A proline sits in a loop at the middle of this site, just after an alanine, a glycine and an arginine, offering a binder both a nonpolar ring and exposed backbone. It belongs to the small ribosomal subunit protein eS6 from Halarchaeum, and the binder is a helical miniprotein of 79 residues. Nothing here was tested at the bench: all structures and all effects on binding are a model's predictions.

Target sequence: MATFNVVVADPAEGAAYPIEVEGQDANRFIGRNIGDEVDGDAVGLTGCTLEITGGSDEAGRPMRGDVSGPGLESVLVKEESVGYNPERDGERRRISVRGSEVSDATVQINAKVTETGDESVASLLGEDEEEADEADE

Starting binder: DDEEEEDFENLMINLEQAEDFMEIVLERKKVSKKKAYKNARKMLKMMFKPIEKIAKKKLSKKLRKKVKKEFKKLLKKAQ

This is the structural model for those sequences.
Amino acid sequence: MATFNVVVADPAEGAAYPIEVEGQDANRFIGRNIGDEVDGDAVGLTGCTLEITGGSDEAGRPMRGDVSGPGLESVLVKEESVGYNPERDGERRRISVRGSEVSDATVQINAKVTETGDESVASLLGEDEEEADEADE
Amino acid sequence: DDEEEEDFENLMINLEQAEDFMEIVLERKKVSKKKAYKNARKMLKMMFKPIEKIAKKKLSKKLRKKVKKEFKKLLKKAQ
């Protein structure tokens, strides 16, 4: 049984929400790739469509959109892809990264909302109350 | 230690992904810049929790502090 922590970003409202999915809802993500759309029903966002943008496995290995399949691949560290800039002499580092396909090895999925239905994401999740409270106080 | 360095580099890439995801939130179309920045900080803290858990499990105290230092730099960008 797969369990994912899905972080959903909504650019229309400038917000993001953590949603844990498991069981049948989690199975809807299995086999999907970075760039694929998933029906928002899987995370309780009926009427919305999500696009998978990334994720990571339980060991913290990031998913790479340029790596096919759900498995690990050994890649060289790209200079511009890492904010850390070590002053190591001459050594090119190889790291293991997760492929672009969601699998049971995945723990976190990053997704953005690409289409909404009649209700906003905040309304569907009940988050409007949090925003209103902060605005009035 | 090559394995510890690989774990550290992977967590730095996870922070990069969090920064990219922050930019999605900051595109905001219907809310103020201040509100979007507040939401971005909330999102970054949420996304850092699993990163910190892995760092505590796999990294030395020195490298864990470096991961947290880099996360704090990212939070400052969302202010």

The binder's first helix runs from the target's R93 and I95, past that proline, P62, to a strand bearing V7 and A9. Its following loop and second helix meet target residues P11 to P18. Each variant is made from the running best, initially the starting design, and compared with it.

The first variant, E9Y, replaces a binder glutamate that rests against the target's Y84. It is predicted to be neutral and is not kept. The tyrosine also reaches the target's R93 and I95, so a wider footprint need not bring an advantage.

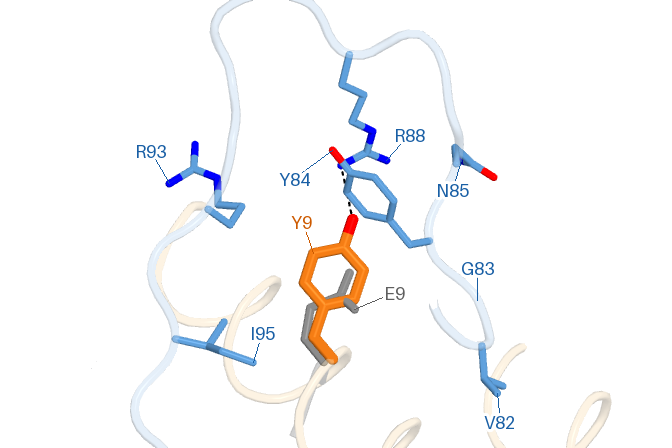
E9Y near the target's Y84, R93 and I95, with the old side chain gray, the new one orange and target residues blue. In every panel, a dashed line is a polar contact in that particular model; the text follows the consensus of the predictions, so the two can differ.

N39Y alters a second-helix asparagine that hydrogen-bonds to the backbone of the target's G14 and touches A15. The modelled interface deteriorates. Tyrosine keeps the A15 contact but loses the bond, and binder residues R28 and K29 lose their backbone bonds to the target's P11. A short amide probably suits this exposed backbone better than a bulky ring.

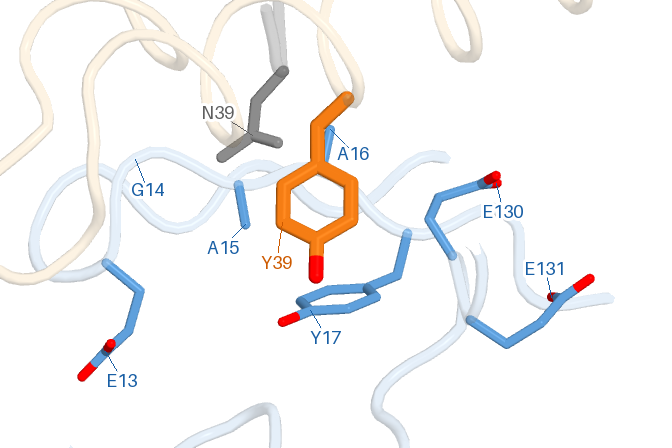
N39Y beside the target's G14, A15 and A16.

K35R exchanges a lysine that only grazes the target's E131. The prediction is essentially unchanged, and the lysine stays. Arginine preserves the charge and finds no lasting partner.

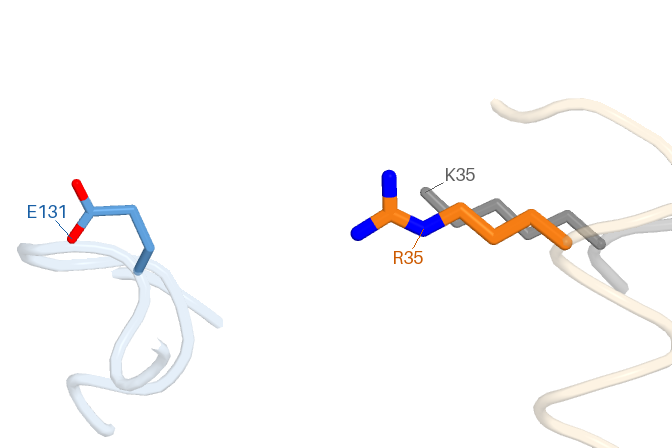
K35R with the target's E131.

The next variant combines E6N, E9D and I24D. The binder's E6 touches the target's I95 and hydrogen-bonds to S96, E9 lies against Y84, and I24 covers A9, P11 and K112. The combination underperforms in silico. D9 gains a salt bridge to the target's R93, but N6 loses the S96 bonds and D24 largely withdraws from its patch. Either loss could matter, and a carboxylate is a poor match for alanine and proline, but the effects cannot be separated.

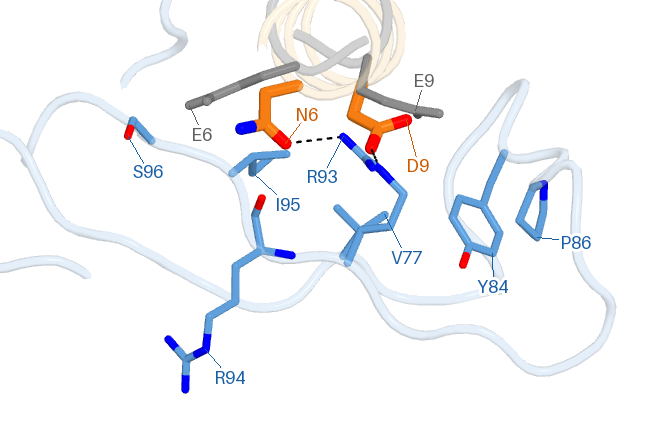
E9D and E6N near the target's Y84, R93, I95 and S96.

E9L, N10W and I24V also arrive together. The outgoing glutamate and isoleucine have the contacts just described, while the binder's N10 touches the target's R61 and P62 and bonds to the S96 backbone. The modelled interface improves, and this variant becomes the running best. L9 spans the target's Y84, R93 and I95, and V24 keeps the isoleucine's partners. W10 retains the asparagine's contacts, hydrogen bond included, and adds A59, G60 and I95. An indole can cover a broad surface while still donating a hydrogen bond, a plausible source of the gain, though it is not tested alone.

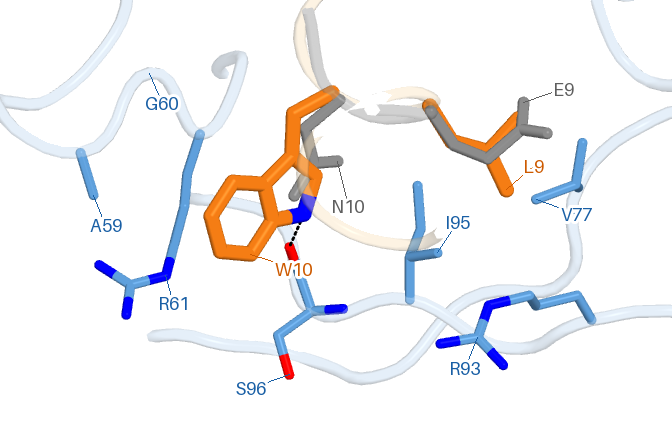
N10W and E9L among the target's A59, G60, R61, R93, I95 and S96.

R28L changes a binder loop residue whose backbone bonds to that of the target's P11. The mutation is predicted to be deleterious. Leucine scarcely reaches P11, and the binder's K29 loses its backbone bond to the target's A12. Since these are main-chain bonds, the side chain presumably acts indirectly, through the loop's shape.

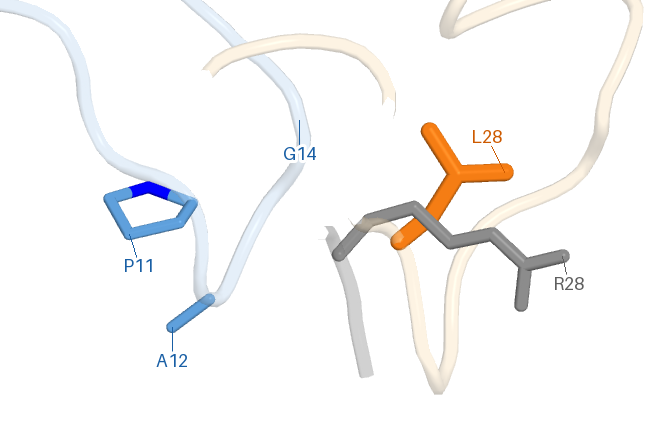
R28L beside the target's P11, A12 and G14.

F8H replaces a phenylalanine in glancing contact with the target's G83. The variant performs about as well in silico and is set aside. Histidine makes no persistent contact, consistent with a peripheral position.

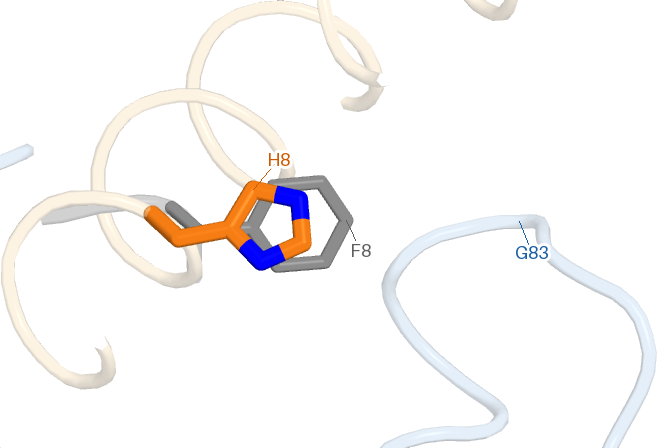
F8H with the target's G83.

In I54Y, the outgoing isoleucine lightly brushes the target's E58, A59 and G60. This variant underperforms in silico. Tyrosine lies against A59 and bonds to its backbone, but the binder's W10 loses both A59 and G60. The two large rings may be competing for the same stretch of loop.

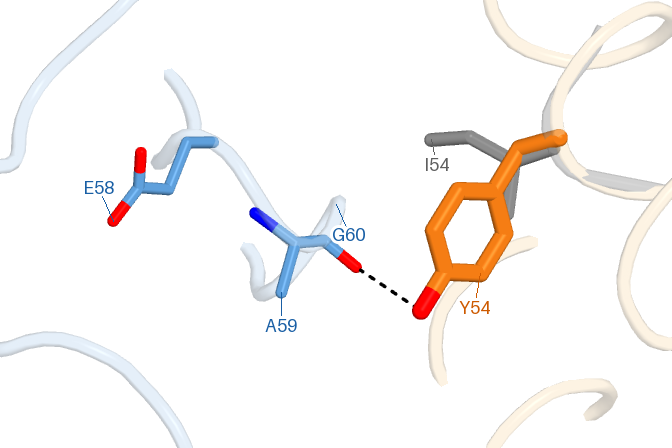
I54Y next to the target's E58, A59 and G60.

E5Y removes a glutamate lying against the target's R93. The predicted effect is neutral, so E5 remains. Tyrosine keeps R93 and adds the target's Y84, again extending contact in this corner without evident benefit.

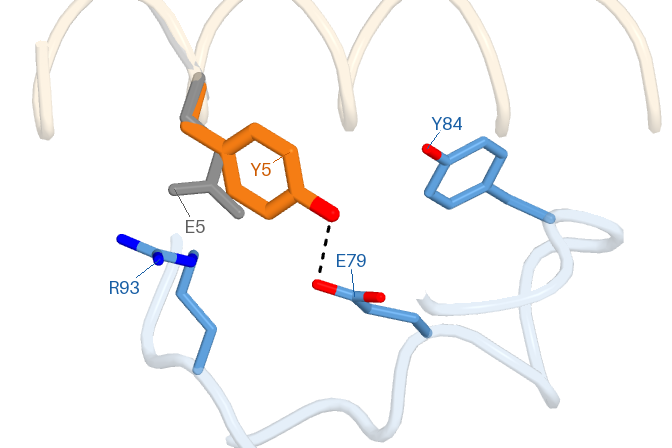
E5Y near the target's Y84 and R93.

K34L, K35D and E70R change two lysines with no lasting hold on the target and a third-helix glutamate touching its V82. The modelled interface holds level, and none is adopted. L34 and D35 remain unengaged, and R70 only skims the target's G83, suggesting that the binder depends little on these positions.

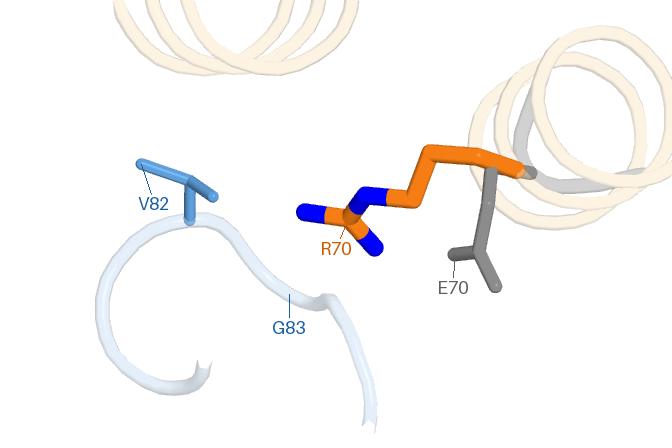
E70R near the target's V82 and G83.

V25Q replaces a valine seated against the target's G14 and A15. The modelled interface deteriorates. Glutamine keeps both contacts and adds a bond to the G14 backbone, but the binder's V24 loses the target's A9, and the distant binder residue D2 releases the target's R93. The longer, polar side chain may shift how the helix sits.

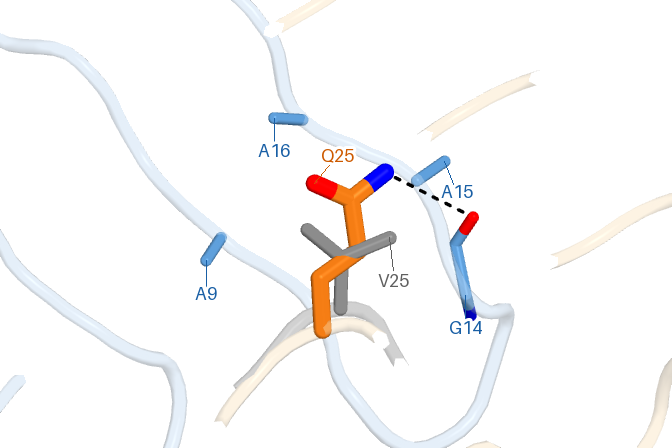
V25Q beside the target's A9, G14, A15 and A16.

V25W puts a large aromatic in place of the same valine against the target's G14 and A15. It is predicted to be deleterious. Tryptophan reaches further, to the target's A9 and A16, while the binder's W10 loses A59 and G60 and its E27 loses P11. With both larger residues faring worse, size seems the likely constraint.

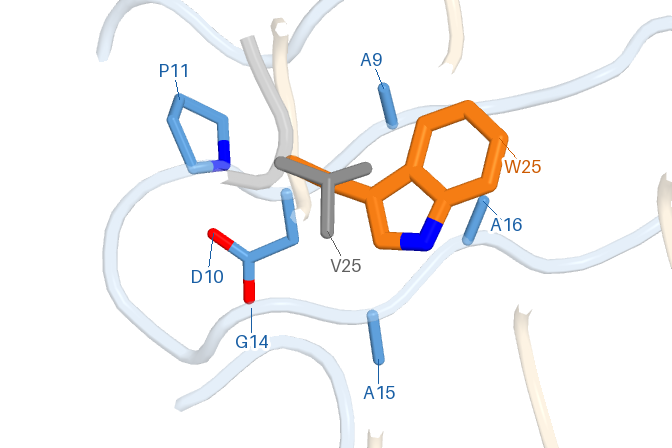
V25W among the target's A9, P11, G14, A15 and A16.

The next variant joins R28L, K38Y and I54N. The binder's R28 bonds through its backbone to the target's P11, K38 has no regular partner, and I54 skirts the target's E58 to G60. The variant underperforms in silico by a wide margin. L28 touches the target's P11 and G14 without the backbone bond, Y38 and N54 engage little or nothing, and the binder's V24 loses the target's A9 and K112. R28L was unfavorable alone and probably contributes, but the further decline cannot be assigned.

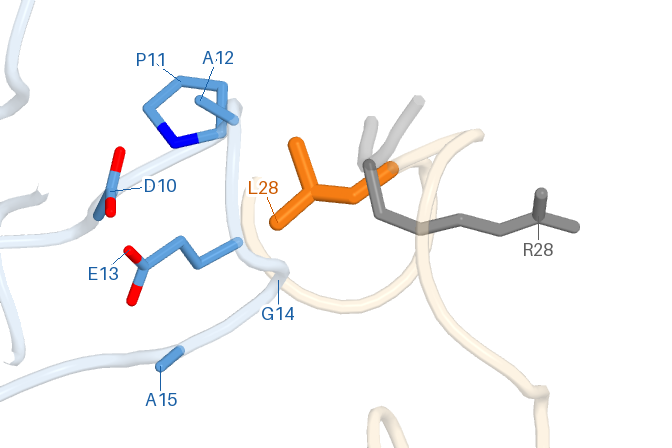
R28L with the target's loop from D10 to A15.

F21L trims a phenylalanine that contacts the target's V7, A9, N110 and A111. The mutation is predicted to be beneficial and enters the running best. Leucine touches only V7 and N110, but its neighbors gain: the binder's Q17 meets the target's G54 and hydrogen-bonds to N110, and its M47 rests on V7. The smaller side chain may let the helices settle more closely against the target's strands.

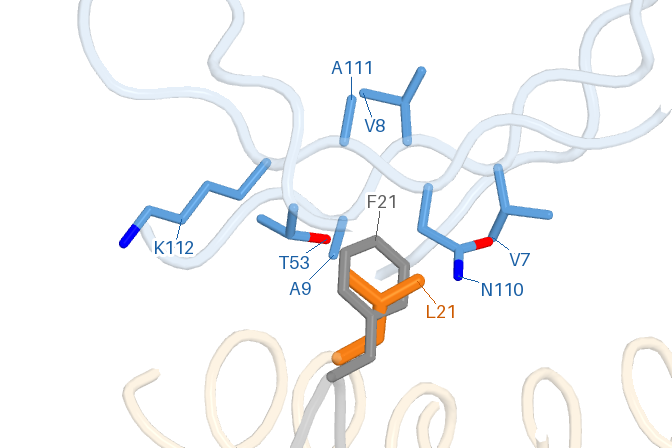
F21L among the target's V7, A9, N110 and A111.

V24I restores the original residue where valine covers the target's A9, P11 and K112. The prediction hardly moves, and valine is retained. Isoleucine has the same partners, so either branched hydrophobe appears to serve.

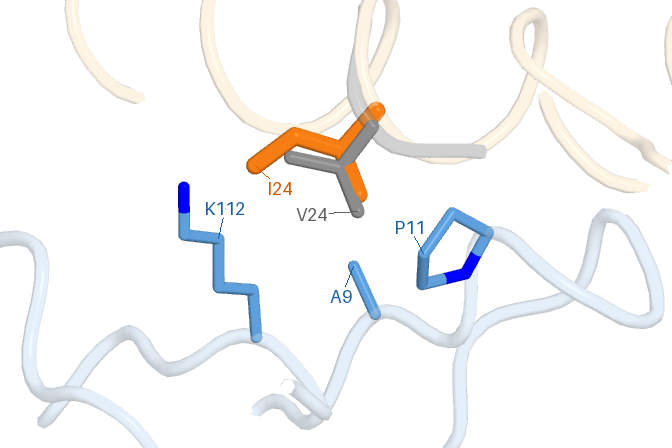
V24I against the target's A9, P11 and K112.

D2N, L21I and K30Y are made together. The binder's D2 is unengaged at this stage, L21 touches the target's V7 and N110, and K30 lies against A12, bonded backbone to backbone. The set is predicted to be neutral and is not carried forward. N2 makes a backbone hydrogen bond with the target's R93, I21 trades V7 for A9, and Y30 preserves the lysine's contacts. Each looks tolerated, although opposing effects could cancel.

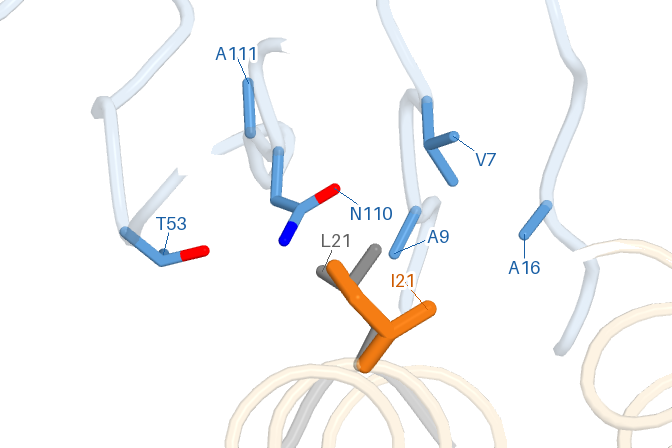
L21I near the target's V7, A9 and N110.

K72L replaces a third-helix lysine that stays clear of the target. The modelled interface neither improves nor deteriorates, and K72 stays. Leucine is likewise out of contact.

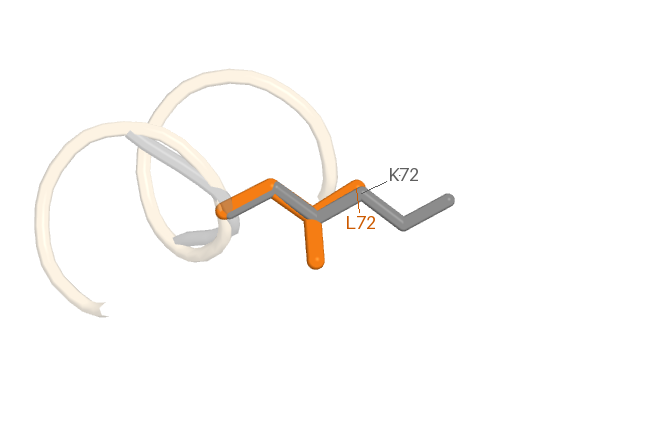
K72L, with no target residue close enough to be drawn.

K66L, on the same helix, changes a lysine at the fringe of the target's G83. The variant matches the running best in silico without displacing it. Leucine gives up even that faint contact, which apparently matters little.

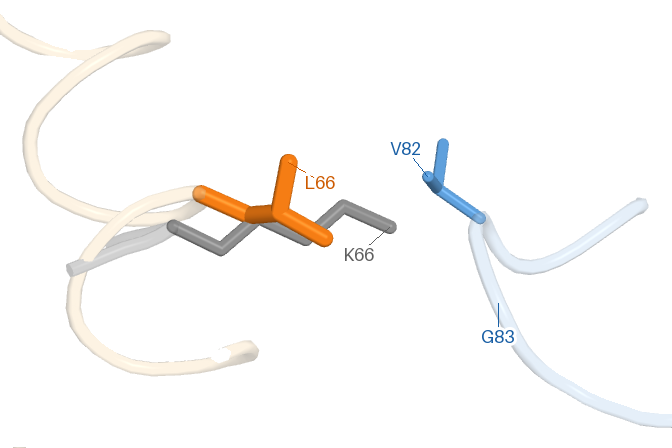
K66L near the target's V82 and G83.

A36R lengthens a second-helix alanine that just brushes the target's G14. It outperforms the running best in silico and is kept. Arginine makes no more contact than alanine did. The binder's R28 now rests against the target's P11, while the backbone bonds from binder residues 28 to 30 to the target's P11 and A12 disappear. The contacts do not explain the gain, and they caution against blaming earlier declines on those bonds alone.

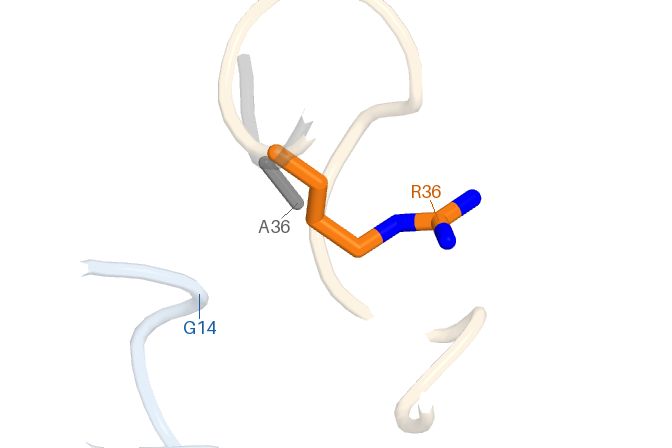
A36R with the target's G14.

The best design overall carries E9L, N10W, F21L, I24V and A36R. It outperforms the starting design in silico by a large margin, and its interface is predicted with confidence.

Final binder: DDEEEEDFLWLMINLEQAEDLMEVVLERKKVSKKKRYKNARKMLKMMFKPIEKIAKKKLSKKLRKKVKKEFKKLLKKAQ

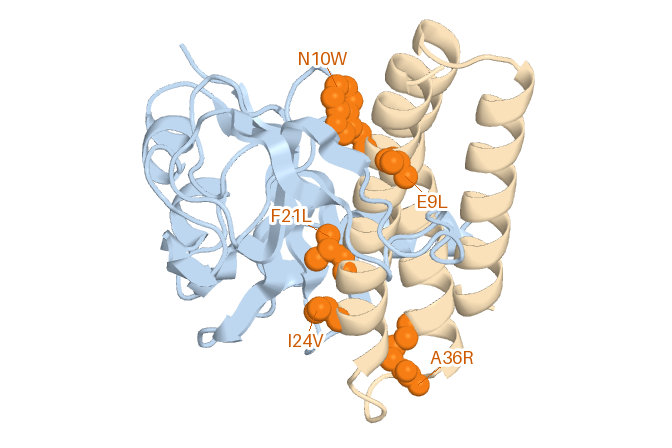
The final complex, with the target pale blue, the binder pale orange and side chains that differ from the start as orange spheres.

For this target, the predictions favor a first helix that pairs nonpolar coverage with hydrogen bonds to exposed backbone. In the best design, the binder's W10 spans the target's A59 to P62 and I95 and bonds to S96, with L9 alongside on R93 and I95, although these two entered as part of a group. Binder residues E6, N14 and Q17 supply polar partners for the target's backbone at S96, G60, G55 and M63, while M12 and E16 flank its V82.

Further along, the predictions favor modest aliphatic side chains: leucine over phenylalanine at binder position 21, valine or isoleucine at 24, and valine at 25. The second helix contributes N39, bonded to the target's G14, and methionines 43, 46 and 47 over the target's A16, P18 and V7. Arginine is preferred at binder positions 28 and 36, for reasons the contacts leave uncertain.

The changes to avoid, by these predictions, are larger side chains at binder position 25, tyrosine at 39 or 54, leucine at 28 and, less certainly, aspartate at 24. The mutations tried on the third helix make little difference. A new contact is best judged together with what its neighbors gain or lose.